# Supplementary Note: Side-chain requirements of a two-helix minibinder on an SMI1/KNR4 family protein

The target is an SMI1/KNR4 family protein from Enterococcus, and the sequence used may be a single domain of it. The chosen site poses a mixed chemical problem. Strands present aromatic and aliphatic side chains that call for nonpolar partners, while acidic residues sit among and around them and call for positive charge. A binder has to satisfy both demands with closely spaced side chains.

Target sequence: MRNGMLELTDRVGLDYYFVSLSTEKDSLVIRSLNNYCKPIDKAVKLAEIEELTFGAEGELDFICFDYEEEHYHFIDYGNHLMPFLSDILRPLSVSY

Starting binder, 64 residues: NKSEKEIEEFLRNLRNYLLRMAAEQIMKIAKEFGLSDEEVNELMAYARERVEEIMEEVAKELFQ

On the target, the nonpolar surface includes M5, L14, Y16, F18, L60, I75 and Y77, and the acidic residues include E7, D15, E57 and E59. The binder meets them with two helices, here called helix 1 and helix 2. All structures and binding outcomes in this note are computational estimates from predicted interfaces; nothing has been measured. Each mutant is compared with the template, meaning the best design so far.

## 1. R to E at position 20

The mutant with R to E at position 20 shows reduced predicted binding to the target, and the template is retained. Position 20 lies on helix 1, where the template's arginine forms a salt bridge with target E7. The model finds no reliable placement for the glutamate. A likely reason is charge: the mutation sets a negative side chain near a negative target residue.

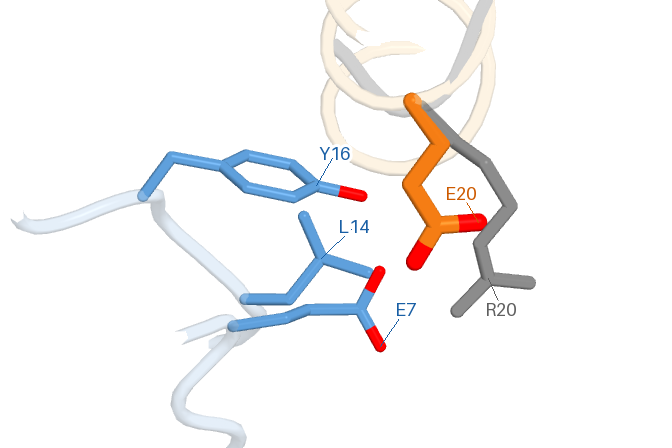
Close-up of R to E at position 20, laid onto the earlier design's pose, with the old side chain in gray, the new one in orange and target residues E7, L14 and Y16 in blue. Each close-up shows one of several predicted models, with close polar atoms joined by dashes; the description keeps to bonds found in a majority of the models.

## 2. R to K at position 12

For R to K at position 12, predicted affinity for the target is maintained, and the template stays as it is. On helix 1, R12 packs against target V12 and G13. The lysine makes only slight contact with target R11, V12 and G13, and binder D37 on helix 2 loses its packing on target F18. The mutation keeps the positive charge, which may be why so little changes.

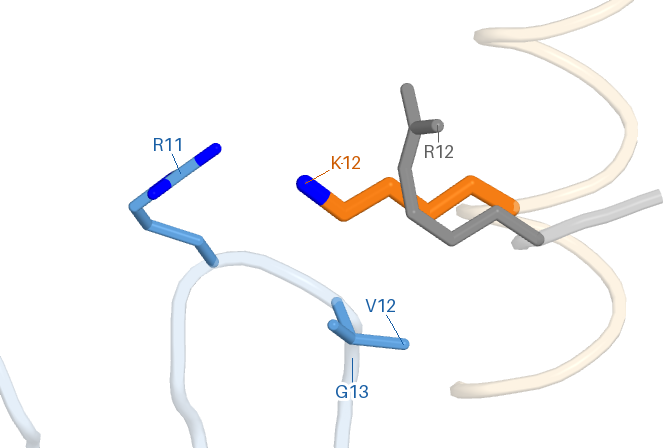
Close-up of R to K at position 12, with target residues R11, V12 and G13.

## 3. R to D at position 20

When D replaces R at position 20, predicted affinity for the target falls, and the mutation is not carried forward. The salt bridge from R20 to target E7 is again what the template stands to lose, and the aspartate has no dependable modelled position. As with glutamate, an acid facing an acid probably repels.

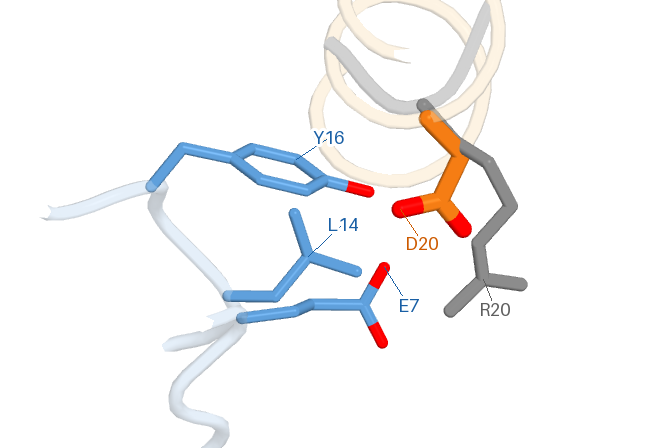
Close-up of R to D at position 20, laid onto the earlier design's pose, with target residues E7, L14 and Y16.

## 4. N to W at position 16, R to T at position 20, A to L at position 23

The triple mutant is predicted to grip the target less tightly than the template, which is kept. All three positions are on helix 1. In the template, N16 hydrogen-bonds to the backbone of target L14 and packs on that residue, R20 pairs with target E7, and A23 packs on target Y16. None of the replacements is placed with confidence. Threonine cannot supply arginine's charge, and the other two mutations add bulk, but the mutant does not show which change matters most.

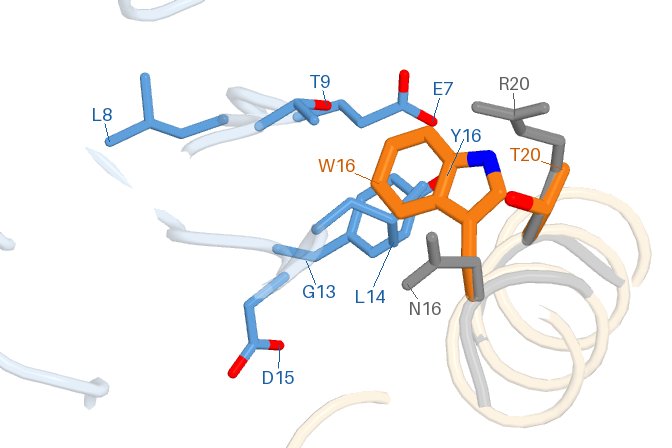
Close-up of N to W at position 16 and R to T at position 20, laid onto the earlier design's pose, with target residues including E7, L14, D15 and Y16.

## 5. L to A at position 19, R to A at position 20, D to R at position 37

This triple mutant shows reduced predicted binding to the target, so the template stands. On helix 1, L19 packs on target Y16 and R20 pairs with target E7. On helix 2, D37 hydrogen-bonds to target N3 and Y77 and packs on F18. The model is unsure of all three new side chains. The mutations remove nonpolar surface, remove one charge and reverse another; their separate costs cannot be divided.

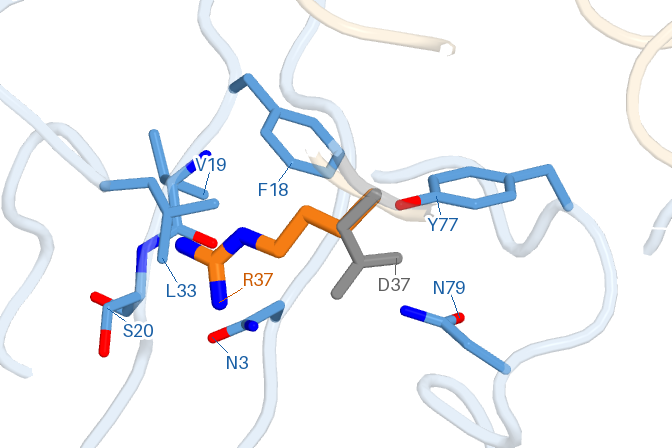
Close-up of D to R at position 37, laid onto the earlier design's pose, with target residues including N3, F18 and Y77.

## 6. N to A at position 16

For N to A at position 16, predicted affinity for the target improves, and the mutant becomes the new template. The asparagine's hydrogen bond to the backbone of target L14 disappears, while packing on L14 remains. Elsewhere on helix 1, binder K28 now packs on target L60. A small nonpolar side chain may simply suit the leucine better than a polar one.

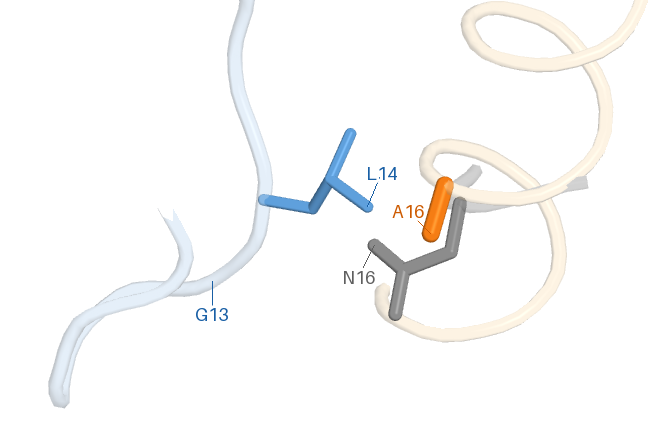
Close-up of N to A at position 16, with target residues G13 and L14.

## 7. A to S at position 23

When S replaces A at position 23, predicted affinity for the target falls, and A23 is kept. The alanine packs on target Y16. The serine still does so and adds a hydrogen bond to the same tyrosine, so the contacts alone do not explain the loss. One possibility is that placing a polar group in this nonpolar contact costs more than the bond returns.

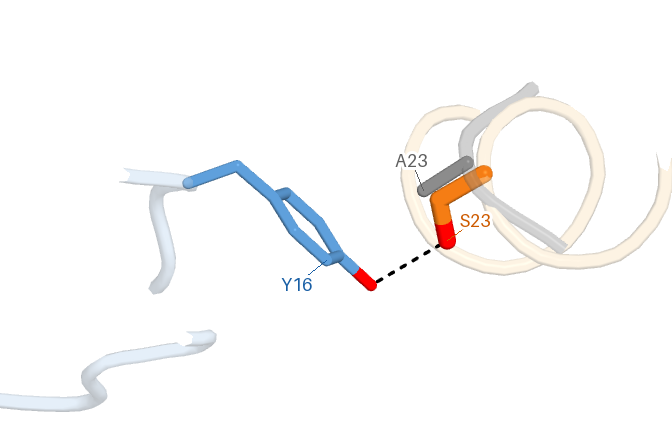
Close-up of A to S at position 23, with target residue Y16.

## 8. A to L at position 23

The mutant with L at position 23 is predicted to grip the target much less tightly, and the template is unchanged. Here the mutation from the earlier triple mutant is tested alone. Alanine's packing on target Y16 gives way to a leucine with no trustworthy placement. Leucine is nonpolar too, so size is the likelier problem: there may be little room beside the tyrosine.

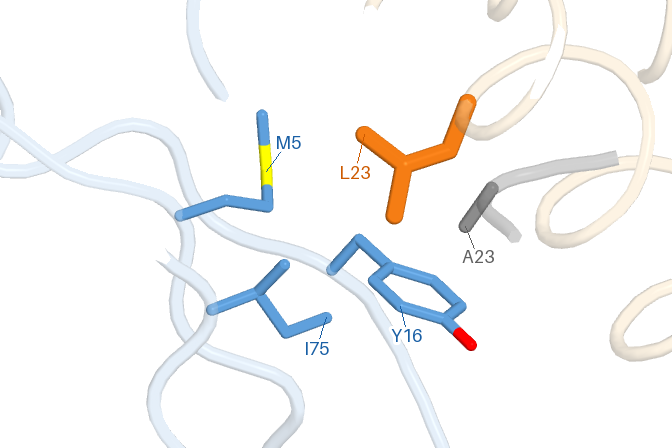
Close-up of A to L at position 23, with target residues M5, Y16 and I75.

## 9. D to N at position 37

The mutant with N at position 37 shows reduced predicted binding to the target, and D37 stays in the template. On helix 2, the aspartate hydrogen-bonds to target N3 and Y77 and packs on F18. The asparagine keeps only the hydrogen bond to Y77. The two side chains are nearly the same size, so the lost negative charge probably matters.

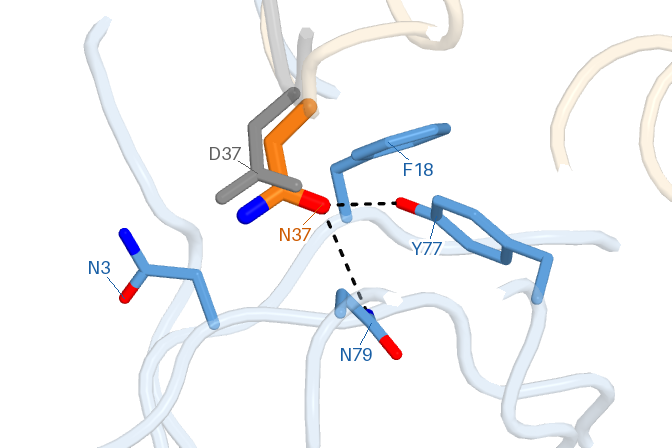
Close-up of D to N at position 37, with target residues N3, F18, Y77 and N79.

## 10. A to M at position 16

For A to M at position 16, predicted affinity for the target worsens, and the template keeps its alanine. Both side chains pack on target L14, but with methionine the neighbouring binder L19 loses its packing on target Y16. The longer side chain may disturb how this part of helix 1 sits.

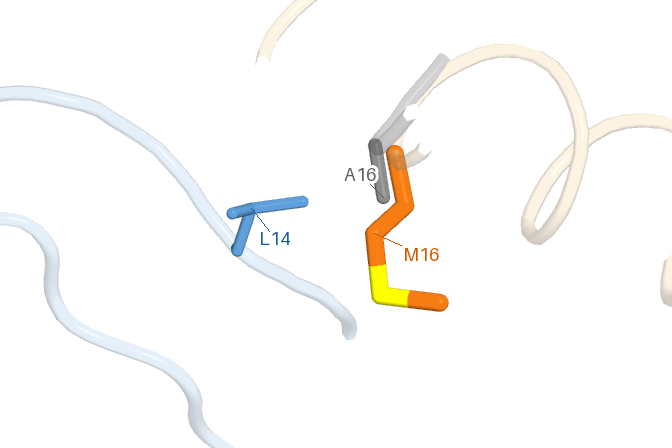
Close-up of A to M at position 16, with target residue L14.

## 11. R to E at position 15

When E replaces R at position 15, predicted affinity for the target falls sharply, and the mutation is dropped. In the template, R15 on helix 1 hydrogen-bonds to the backbone of target L14 and forms a salt bridge with D15. The glutamate cannot be placed with confidence. Its negative charge would probably be repelled by target D15.

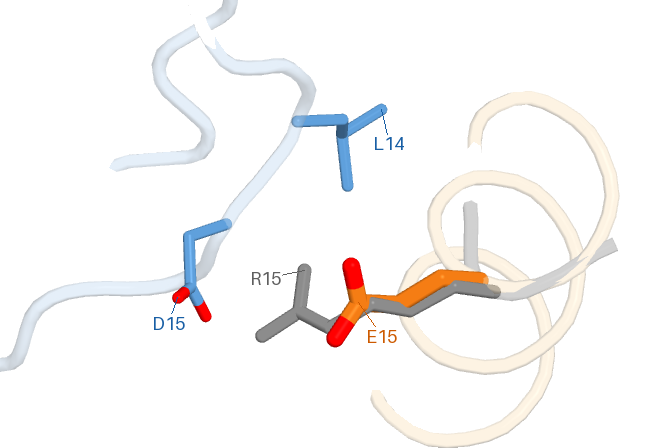
Close-up of R to E at position 15, laid onto the earlier design's pose, with target residues L14 and D15.

## 12. R to F at position 20

The mutant with F at position 20 is predicted to grip the target far less tightly, and R20 remains. The arginine's partner is again target E7, and the phenylalanine has no firm modelled position. Although nonpolar target residues lie nearby, an aromatic ring cannot replace the positive charge that E7 appears to need.

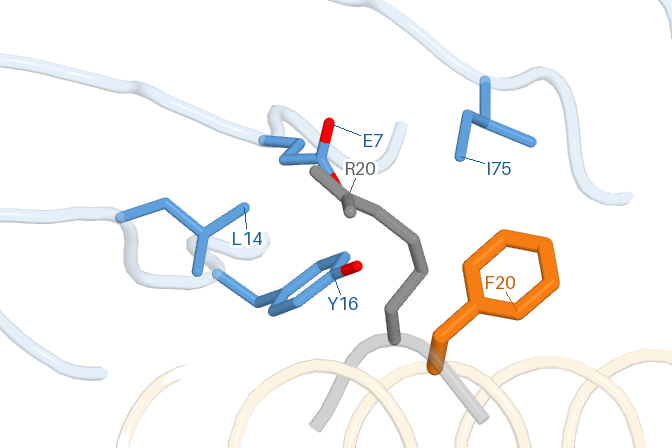
Close-up of R to F at position 20, with target residues E7, L14, Y16 and I75.

## 13. M to L at position 27

The mutant with L at position 27 shows improved predicted binding to the target and becomes the template. On helix 1, M27 packs on target M5, L60, I75 and Y77; the leucine keeps all but L60. On helix 2, binder N41 gains a hydrogen bond to target N34. Leucine remains nonpolar and is less flexible than methionine, which may help, though the direct contacts do not show a clear gain.

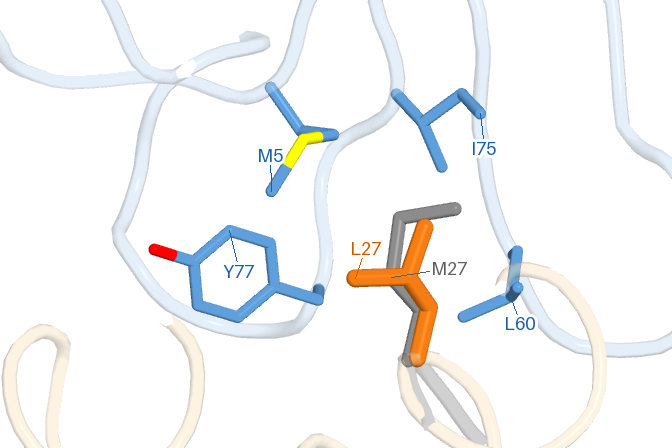
Close-up of M to L at position 27, with target residues M5, L60, I75 and Y77.

## 14. A to F at position 45

For A to F at position 45, predicted affinity for the target is maintained, and the template is not replaced. On helix 2, A45 packs on target Y36, whereas the larger phenylalanine makes only marginal contact with it. Binder R15 also comes near target K38, which has the same charge. The added ring evidently finds little extra surface to cover.

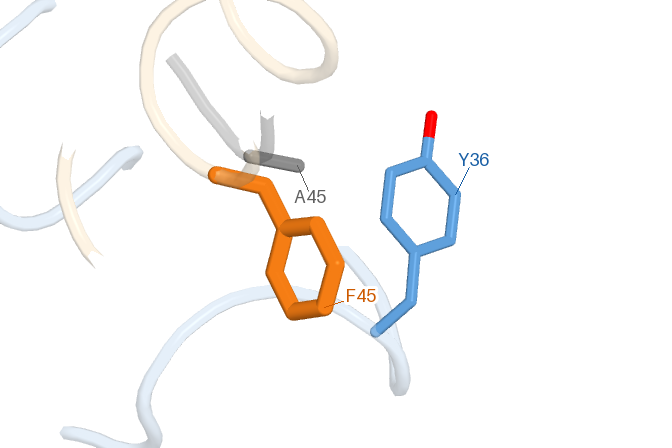
Close-up of A to F at position 45, with target residue Y36.

## 15. A to L at position 45

When L replaces A at position 45, predicted affinity for the target holds, and the alanine is kept. Both side chains pack on target Y36. Extra nonpolar bulk again brings no predicted benefit, which suggests that this position is tolerant and contributes modestly.

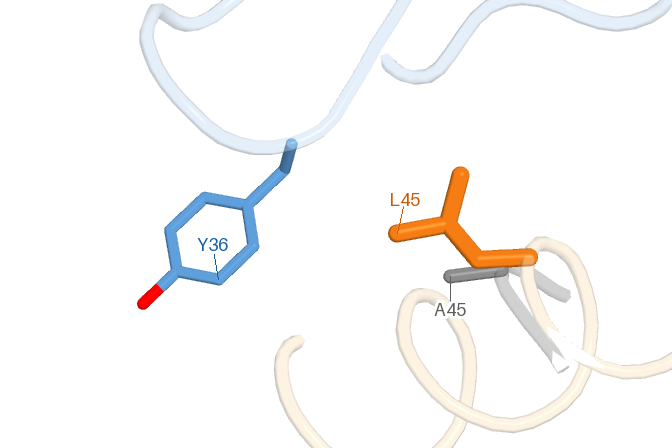
Close-up of A to L at position 45, with target residue Y36.

## 16. E to R at position 32, N to V at position 41, M to V at position 44

This triple mutant is predicted to grip the target more tightly, and all three mutations enter the template. Position 32, on helix 1, has no steady target contact before or after. On helix 2, N41 exchanges its hydrogen bond to target N34 for valine's packing on F18 and Y36, while position 44 keeps its packing on M5 but loses that on Y16. The new nonpolar contacts at position 41 plausibly help, but the mutations were not separated.

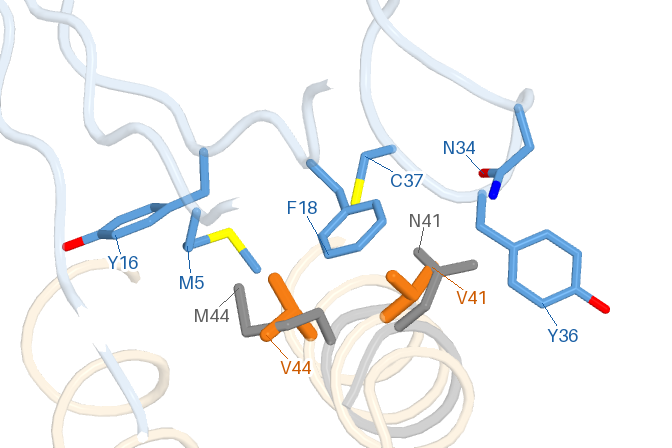
Close-up of N to V at position 41 and M to V at position 44, with target residues including M5, Y16, F18 and Y36.

## 17. K to V at position 28

The mutant with V at position 28 shows essentially unchanged predicted binding to the target, and K28 is retained. Both lysine and valine pack on target L60, while binder K31 loses its packing on target E59. The preserved contact with L60 may account for the small effect.

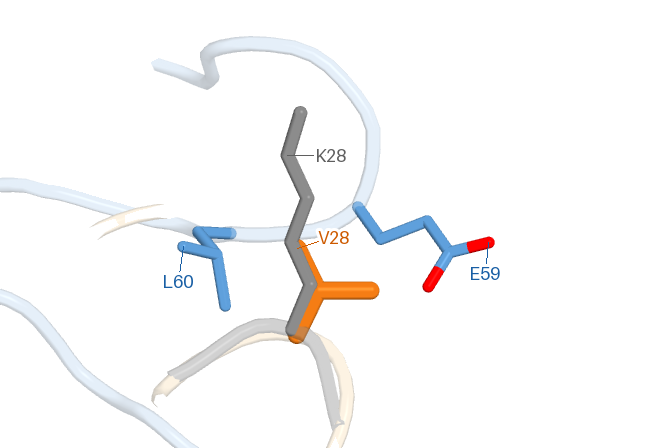
Close-up of K to V at position 28, with target residues E59 and L60.

## The final design

The best design is the template from the triple mutant at positions 32, 41 and 44, which also carries A16 and L27. It is predicted to bind far better than the starting binder, with a confidently modelled interface.

Final binder: NKSEKEIEEFLRNLRAYLLRMAAEQILKIAKRFGLSDEEVVELVAYARERVEEIMEEVAKELFQ

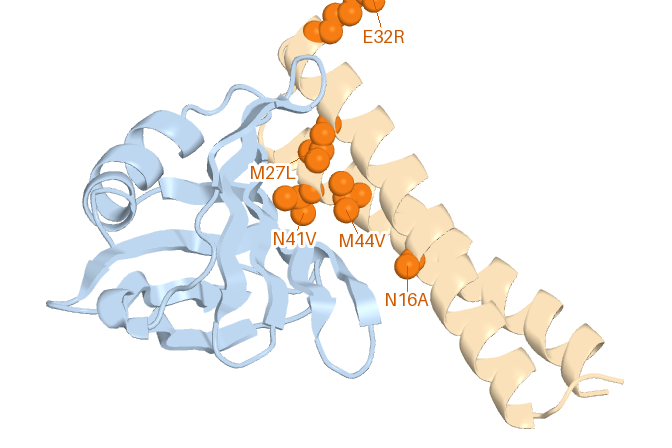
The whole final complex, with the target in pale blue, the binder in pale orange and the side chains that differ from the start as orange spheres.

## What this target wants from a binder

The predictions favor positive charge on helix 1 where the target is acidic. R15 faces target D15 and R20 faces E7. Acids at either position are disfavored, and at position 20 so is phenylalanine; threonine and alanine there were tried only alongside other mutations. R48 on helix 2 also pairs with D15 but was never varied.

Between these charges, the helix needs small nonpolar side chains. Alanine is favored at position 16, against L14, over asparagine and methionine, and at position 23, against Y16, over serine and leucine. Larger nonpolar residues belong at position 27, where leucine is preferred to methionine beside M5, I75 and Y77, and probably at position 19, where L19 packs on Y16.

On helix 2, position 37 favors aspartate, which hydrogen-bonds to Y77; asparagine is a poor substitute. Valine at position 41 suits F18 and Y36, although its benefit is not isolated from the mutations at positions 32 and 44. Positions 12, 28 and 45 tolerate the substitutions tried. The main things to avoid are acids facing E7 or D15, and bulk or added polarity where A23 meets Y16.